Student: The target is a bacterial lincosamide resistance protein: MQAELVLALWTLFEENDLQVCLDGGWAVDAALGQQTRPHGDLDIALPASRVPALRQLLSGLGFDEIPQPNSSEHNFVLQDRDGAQLDVHSYELNPDGSNRSGVAYIADHLSGEGWILGHRVRCVPPDWLVRFHAGYDLDDNDWHDVRLLCERFAIQVPDDFIPFLDRHSEE

The starting nanobody, numbered sequentially along its chain, is: QLQLVESGGGLVQAGGSMRLSCAASGSIGNKIMGWHRQAPGKQRELVAAILVDFTKYDDSVKGRFTISRDNTKNTVYLQMNSLKVEDTAVYYCARRPGLFTLDADYWGQGTQVTVSS

This is the structural model for those sequences.
């Protein structure tokens, strides 16, 4: 998904008060203030109460839901005719900012800011983005993102990336 | 009903420039807008599309044509530079269901562009 399309969608999300926060690879590049690699999709988080309005907006733009084995009311994929994918994650928070239901976001996960083509966006903050990259089946894109975030923001590299540190020292 | 009215077409020499305008009777804010063209004996084809500030062009016009919009006037523009004889067609303004479809929800009446050698 091109940066210009991300910004166009962001503009529409804000105009429609969808309370969207960027996650995933585009959130990394937003936090870094520049695009550092190609991204096939856009990950977003929003309140579950705003999902009906999101679906109506994106249906009007030619996006349709693509069924996935793990699809749910809180996790689903919308795709346009060109194969541009929007990975949707919905949540509800308690008044204290803890997770009430849906995807396990808390208020602190949604508190970051970044820049896409010089425009301010909300995104997952750098330290949480690093922590969200931890897990199984890590790839070179995961290491690319984590390395840049840790270097820029002085974040300790998670132990899950120890195998990549030997490759990193050779660069 | 949304109405789309094109203007700015006419005769131009090859290598010249022309700007088309499309006035909408209602808000076009968050809608996908496009320019299409139909040459004699050809099917109508997409030339350019715009969503907010995101633009897409047919390969045959990249670098020569620019789509833009003015939301305060509900108007879409097509700036056409370095015109070629093969750009001769009726040009249609459209509201579109998608960025890359050939279909449209609403069509204008069209404006003739003729490029002479």
């Amino acid at each position: 998904m091109q940066a210009e399309l991300v910004l166009a969608l962001w503009t529409l999300f804000e105009e429609n008060d969808l309370q969207v926060c960027l996650d995933g690879g585009w959130a990394v590049d937003a936090a870094l203030g520049q695009q550092t690699r190609p991204h096939g999709d856009l990950d977003i988080a929003l309140p579950a109460s705003r999902v009906p309005a999101l679906r109506q907006l994106l249906s009007g733009l030619g996006f349709d839901e693509i069924p996935q084995p793990n699809s749910s009311e809180h996790n689903f994929v919308l795709q346009d005719r060109d194969g541009a994918q929007l990975d949707v994650h919905s949540y509800e928070l308690n008044p204290d900012g803890s997770n009430r239901s849906g995807v396990a976001y808390i208020a602190d996960h949604l508190s970051g800011e970044g820049w896409i083509l010089g425009h301010r966006v909300r995104c997952v903050p750098p330290d949480w983005l690093v922590r969200f990259h931890a897990g199984y089946d890590l790839d070179d894109n995961d290491w690319h993102d984590v390395r840049l975030l840790c270097e820029r923001f002085a974040i300790q590299v998670p132990d899950d990336f120890i195998p990549f540190l030997d490759r990193h020292s050779e660069e | 009903q949304l109405q789309l009215v094109e203007s700015g077409g006419g005769l131009v020499q090859a290598g010249g420039s022309m700007r088309l305008s499309c006035a909408a009777s209602g808000s076009i804010g968050n809608k996908i807008m496009g320019w299409h063209r139909q040459a004699p004996g050809k099917q109508r084809e997409l030339v350019a599309a715009i969503l907010v500030d995101f633009t897409k062009y047919d390969d045959s016009v990249k670098g020569r044509f620019t789509i833009s919009r003015d939301n305060t006037k509900n108007t879409v523009y097509l700036q056409m530079n370095s015109l070629k004889v093969e750009d001769t067609a009726v040009y249609y303004c459209a509201r579109r269901p998608g960025l890359f479809t050939l279909d449209a929800d609403y069509w204008g009446q069209g404006t003739q562009v003729t490029v002479s050698s």

Tutor: Every structure and outcome here comes from a computer prediction, and none is confirmed by experiment.

Student: What does changing the binder's proline 97 to leucine do?

Tutor: The predicted effect is positive, so this variant becomes the template, the design that further substitutions build on. The starting nanobody cannot be placed reliably on the target, whereas Leu97, in CDR3, rests against the target's Arg81. Leucine may help by offering a longer nonpolar side chain, or by freeing a backbone that proline restrains.

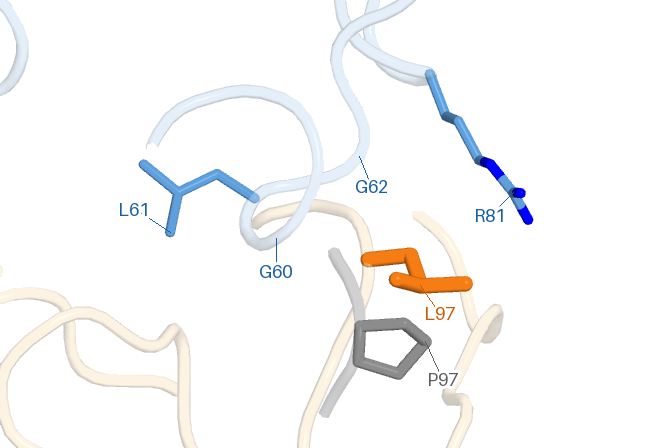
Proline 97 to leucine, with the old side chain in gray, the new one in orange, and target residues Gly60, Leu61, Gly62 and Arg81 in blue. Throughout, dashed lines are the polar contacts of just the one model drawn; a bond that most other predictions lack is treated as absent in the text.

Student: What about leucine 97 to asparagine?

Tutor: That is predicted to bind more weakly, so Leu97 stays. Asparagine gives up the packing on the target's Arg81 and only grazes its Leu61 and Gly62, while the binder's Asn30 loses contact with target Leu57. Since asparagine is close to leucine in size but polar, nonpolar character seems to matter here.

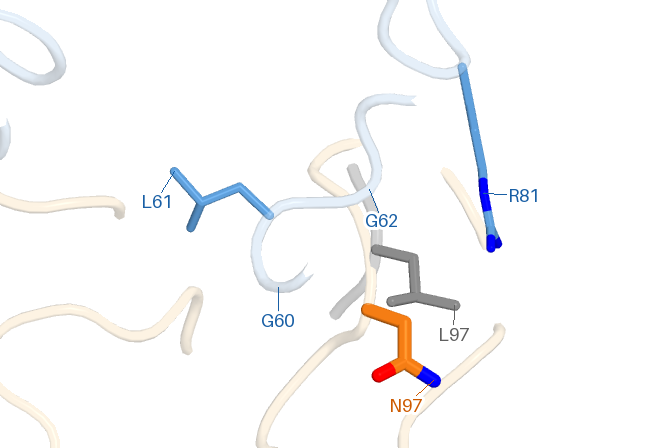
Leucine 97 to asparagine, beside target Gly60, Leu61, Gly62 and Arg81.

Student: And leucine 99 to histidine?

Tutor: It comes out far behind in the prediction and is dropped. Leu99, in CDR3, lies against target Leu5 and makes a backbone hydrogen bond to target Asp82. With histidine, no dependable binding arrangement emerges, perhaps because a polar ring suits that nonpolar neighbor poorly.

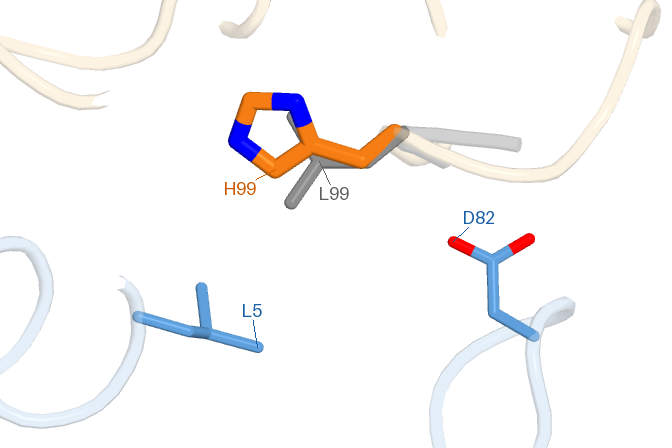
Leucine 99 to histidine, overlaid on the template's pose near target Leu5 and Asp82.

Student: The next step pairs phenylalanine 54 to tyrosine with phenylalanine 100 to leucine. How does it fare?

Tutor: The pair is predicted to bind more tightly, and both enter the template. In CDR2, Phe54 packs against target Glu4. Tyr54 keeps that contact, reaches target Leu5 and, now carrying a hydroxyl, hydrogen bonds to target Gln2. In CDR3, either residue at 100 touches target Asp82 and makes a backbone hydrogen bond to it. The new contacts belong to tyrosine, but this step alone cannot divide the credit.

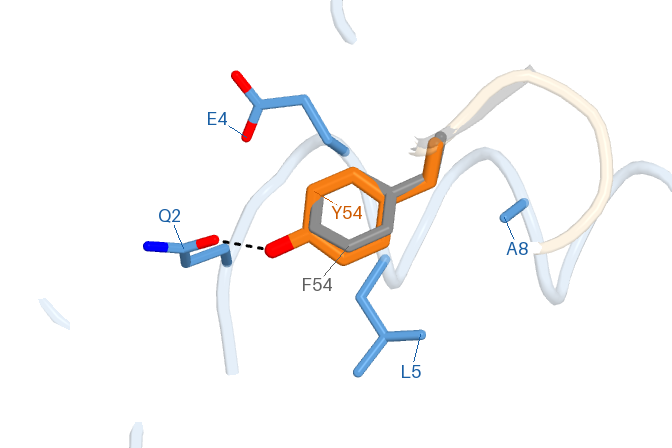
Phenylalanine 54 to tyrosine, with target Gln2, Glu4, Leu5 and Ala8.

Student: What happens with glycine 29 to tryptophan?

Tutor: It is expected to hurt, so glycine remains. Gly29, in CDR1, just brushes target Leu12, while tryptophan presses against both Leu12 and the target's Glu15. The added contact does not explain the loss, though the loop may need glycine's flexibility.

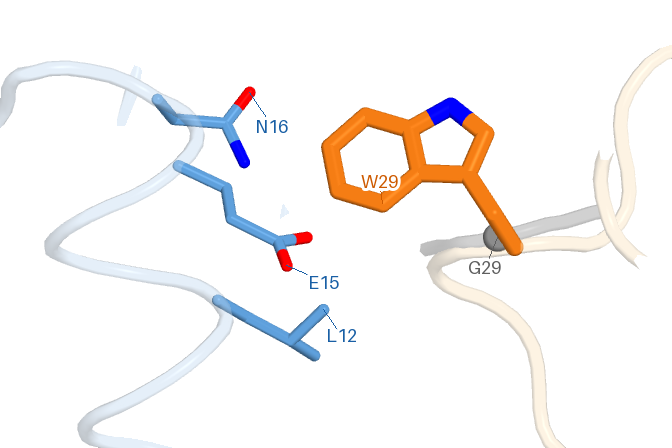
Glycine 29 to tryptophan, near target Leu12, Glu15 and Asn16.

Student: And aspartate 53 to glutamate?

Tutor: The predicted effect is about neutral, and the template keeps Asp53. Neither residue at this CDR2 position makes lasting contact with the target, so a longer side chain of the same charge probably has little to act on.

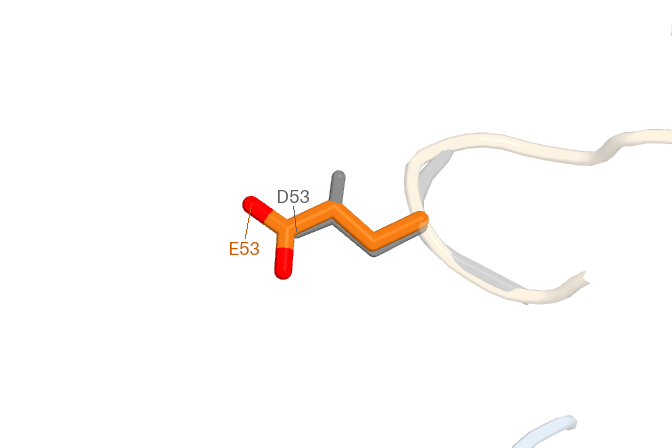
Aspartate 53 to glutamate, with no target residue close enough to draw.

Student: How about lysine 31 to tyrosine?

Tutor: This comes out far ahead in the prediction and joins the template. Lys31, in CDR1, only skims the target's Gly60 and Leu61, whereas Tyr31 settles onto Gly60. Glycine has no side chain, so it plausibly leaves a patch of helix backbone that a flat ring covers better than a flexible, charged chain.

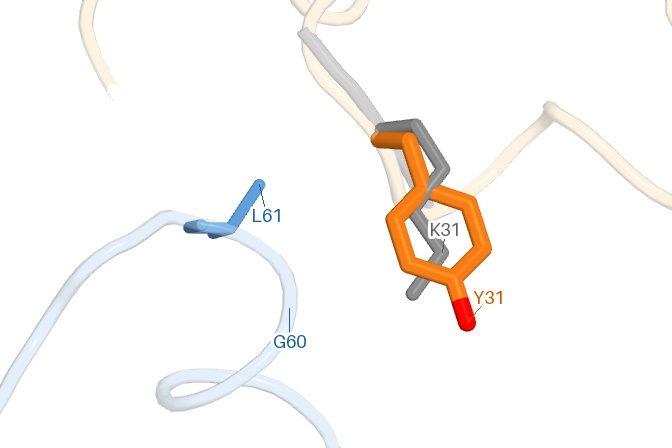
Lysine 31 to tyrosine, beside target Gly60 and Leu61.

Student: What does arginine 96 to lysine do?

Tutor: It is expected to help, and Lys96 is carried forward. Both residues at this CDR3 position are positively charged and make only glancing contact with target Gly60, so the contacts leave the gain unexplained.

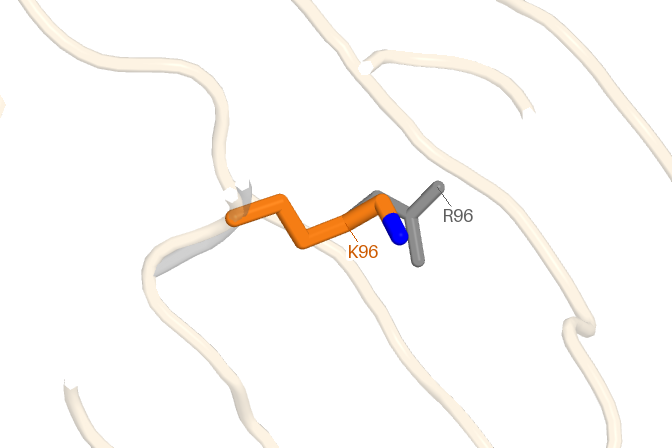
Arginine 96 to lysine, with no target residue near enough to show.

Student: And aspartate 103 to glutamate?

Tutor: It comes out roughly level in the prediction, so Asp103 stays. Either acid in this CDR3 position lies against target Arg81 and forms a salt bridge with it. With glutamate, the binder's Leu97 loses its packing on Arg81 and its Thr101 loses a backbone hydrogen bond to target Asp82, at no clear net cost. The charge pairing appears to tolerate either length.

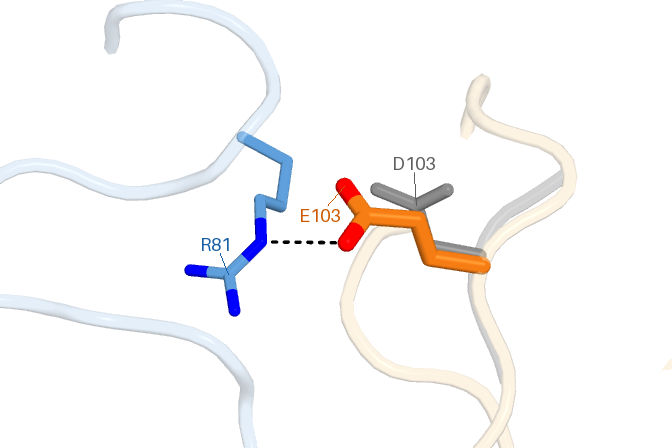
Aspartate 103 to glutamate, with target Arg81.

Student: What about leucine 99 to phenylalanine?

Tutor: Predicted binding is about unchanged, and the template keeps leucine. Both residues make the backbone hydrogen bond to target Asp82. Elsewhere, binder Leu51 gains contact with target Leu61, while binder Thr101 loses its bond to Asp82. Set beside histidine, this suggests that a ring is acceptable at 99 if it is nonpolar.

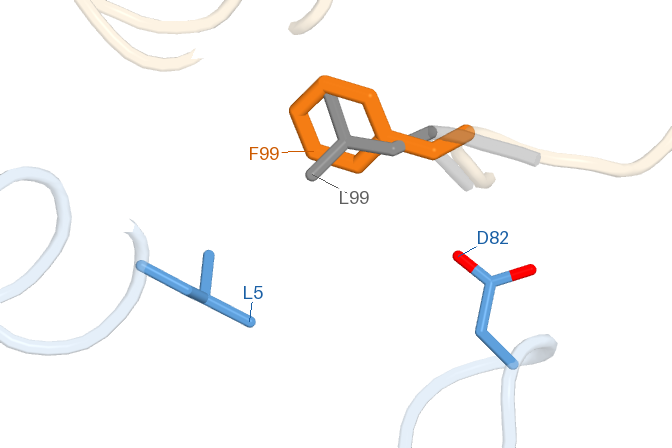
Leucine 99 to phenylalanine, near target Leu5 and Asp82.

Student: How does tyrosine 54 to histidine fare?

Tutor: It is predicted to bind far more weakly, so Tyr54 remains. In the template, tyrosine rests on the target's Glu4 and Leu5, but the histidine variant finds no convincing placement. Phenylalanine and tyrosine both support a defined complex, so histidine may be too small or too polar for this stretch of helix.

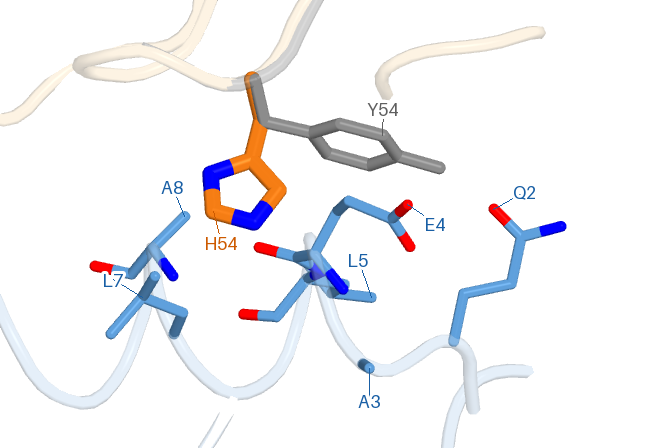
Tyrosine 54 to histidine, overlaid on the template's pose with target Gln2, Ala3, Glu4, Leu5, Leu7 and Ala8.

Student: And threonine 101 to tyrosine?

Tutor: The predicted effect is strongly negative, and threonine is kept. Thr101, in CDR3, packs against target Arg81 and has its backbone hydrogen bond to target Asp82. Tyrosine touches both and bonds to the backbone of Arg81 instead, but the binder's Leu97 and Asp103 both stop packing on that arginine. The large ring may win its own contacts by displacing its neighbors.

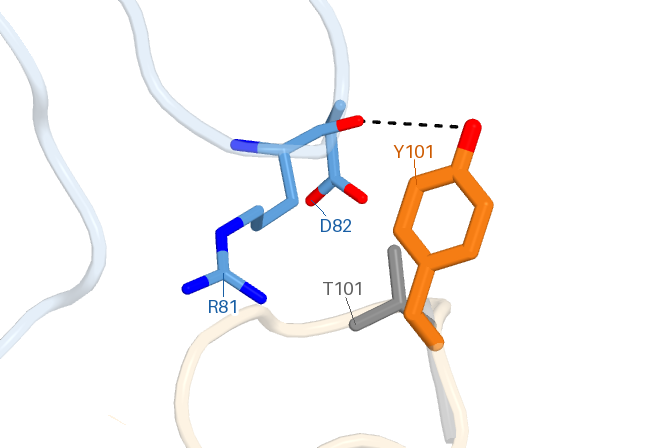
Threonine 101 to tyrosine, beside target Arg81 and Asp82.

Student: What comes of leucine 51 to tyrosine?

Tutor: It is expected to hurt badly, so the template stands. Leu51, in CDR2, sits against the target's Ala8 and Leu12, a nonpolar helix face, and with tyrosine the binder's position becomes uncertain. The ring's bulk, its hydroxyl, or both could be responsible.

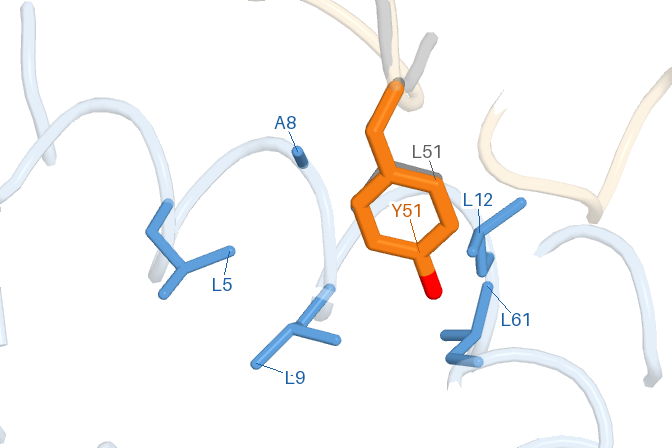
Leucine 51 to tyrosine, overlaid on the template's pose among target Leu5, Ala8, Leu9, Leu12 and Leu61.

Student: What about changing leucine 100 back to phenylalanine?

Tutor: The prediction hardly moves, and Leu100 stays. Both residues touch target Asp82 and keep the backbone hydrogen bond, which needs no particular side chain. This suggests that Tyr54 supplies the gain in the paired step, although the template now differs at other positions.

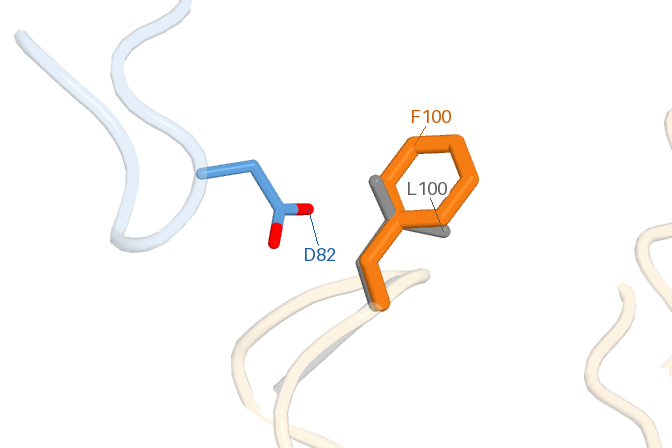
Leucine 100 to phenylalanine, with target Asp82.

Student: And glycine 98 to lysine?

Tutor: That comes out far behind in the prediction and is not kept. Gly98, in CDR3, lightly touches the target's Leu61 and Asp82, and the lysine variant has no trustworthy placement. A nearby aspartate might seem to invite a positive charge, but there may be no room for the side chain.

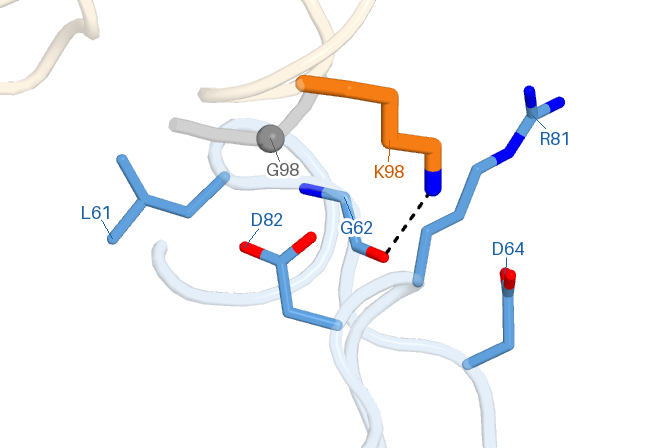
Glycine 98 to lysine, near target Leu61, Gly62, Asp64, Arg81 and Asp82.

Student: How about glycine 98 to methionine?

Tutor: It is predicted to bind much more weakly, so Gly98 stays. Glycine's light contacts again give way to an unresolved complex. Methionine is uncharged, so charge alone cannot account for both results. More likely, space is tight or the loop needs a backbone shape that glycine adopts easily.

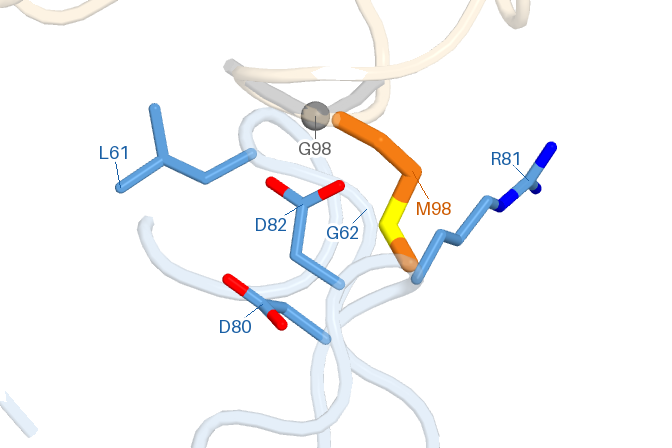
Glycine 98 to methionine, overlaid on the template's pose with target Leu61, Gly62, Asp80, Arg81 and Asp82.

Student: What does leucine 51 to tryptophan do?

Tutor: The predicted effect is large and negative, and leucine remains. Where Leu51 fits against target Ala8 and Leu12, tryptophan leaves the binder without a credible position. Together with the tyrosine result, this points to excess bulk as the likely problem.

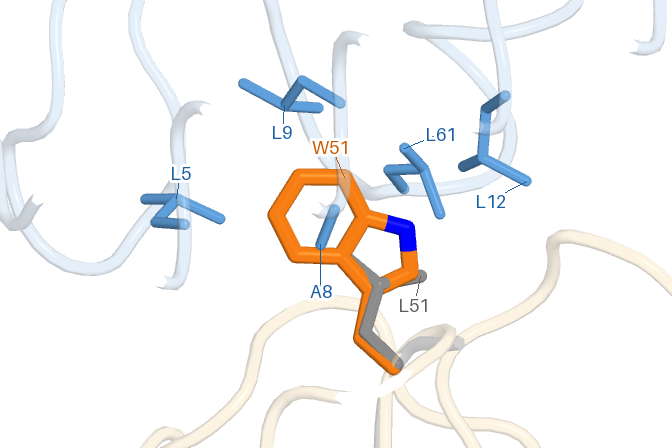
Leucine 51 to tryptophan, overlaid on the template's pose among target Leu5, Ala8, Leu9, Leu12 and Leu61.

Student: Which design is best overall?

Tutor: The template carrying Tyr31, Tyr54, Lys96, Leu97 and Leu100 is predicted to bind far more tightly than the start, with a confidently modelled interface. Its sequence is: QLQLVESGGGLVQAGGSMRLSCAASGSIGNYIMGWHRQAPGKQRELVAAILVDYTKYDDSVKGRFTISRDNTKNTVYLQMNSLKVEDTAVYYCARKLGLLTLDADYWGQGTQVTVSS

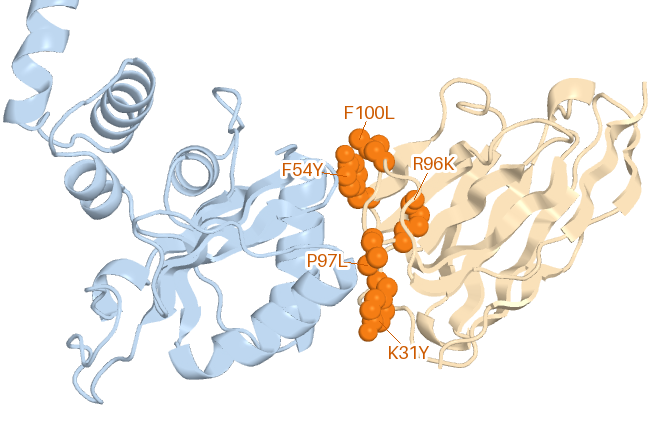
The whole final complex, with the target in pale blue, the binder in pale orange, and side chains that differ from the start as orange spheres.

Student: So what does this target want from a binder?

Tutor: Along the target helix bearing Glu4, Leu5, Ala8, Thr11 and Leu12, the predictions favor close packing by CDR2, with modest aliphatic side chains in Leu51 and Val52 and a six-membered aromatic ring, probably best tyrosine, at 54. From CDR1, they favor tyrosine at 31 over target Gly60. Beside it, Asn30 hydrogen bonds to target Asn16 and touches target Leu57, and Ile32 covers target Leu61, though no step tests binder positions 30, 32 or 52.

Around the target's Arg81, they favor nonpolar Leu97, compact Thr101 and an acid at 103, while binder residues 99 to 101 hold target Asp82 through backbone hydrogen bonds. Leucine or phenylalanine serves at 99 and 100, and lysine is preferred to arginine at 96 for no evident reason.

The predictions disfavor large rings at binder positions 29, 51 and 101, histidine at 54 or 99, proline or asparagine at 97, and long side chains in place of Gly98.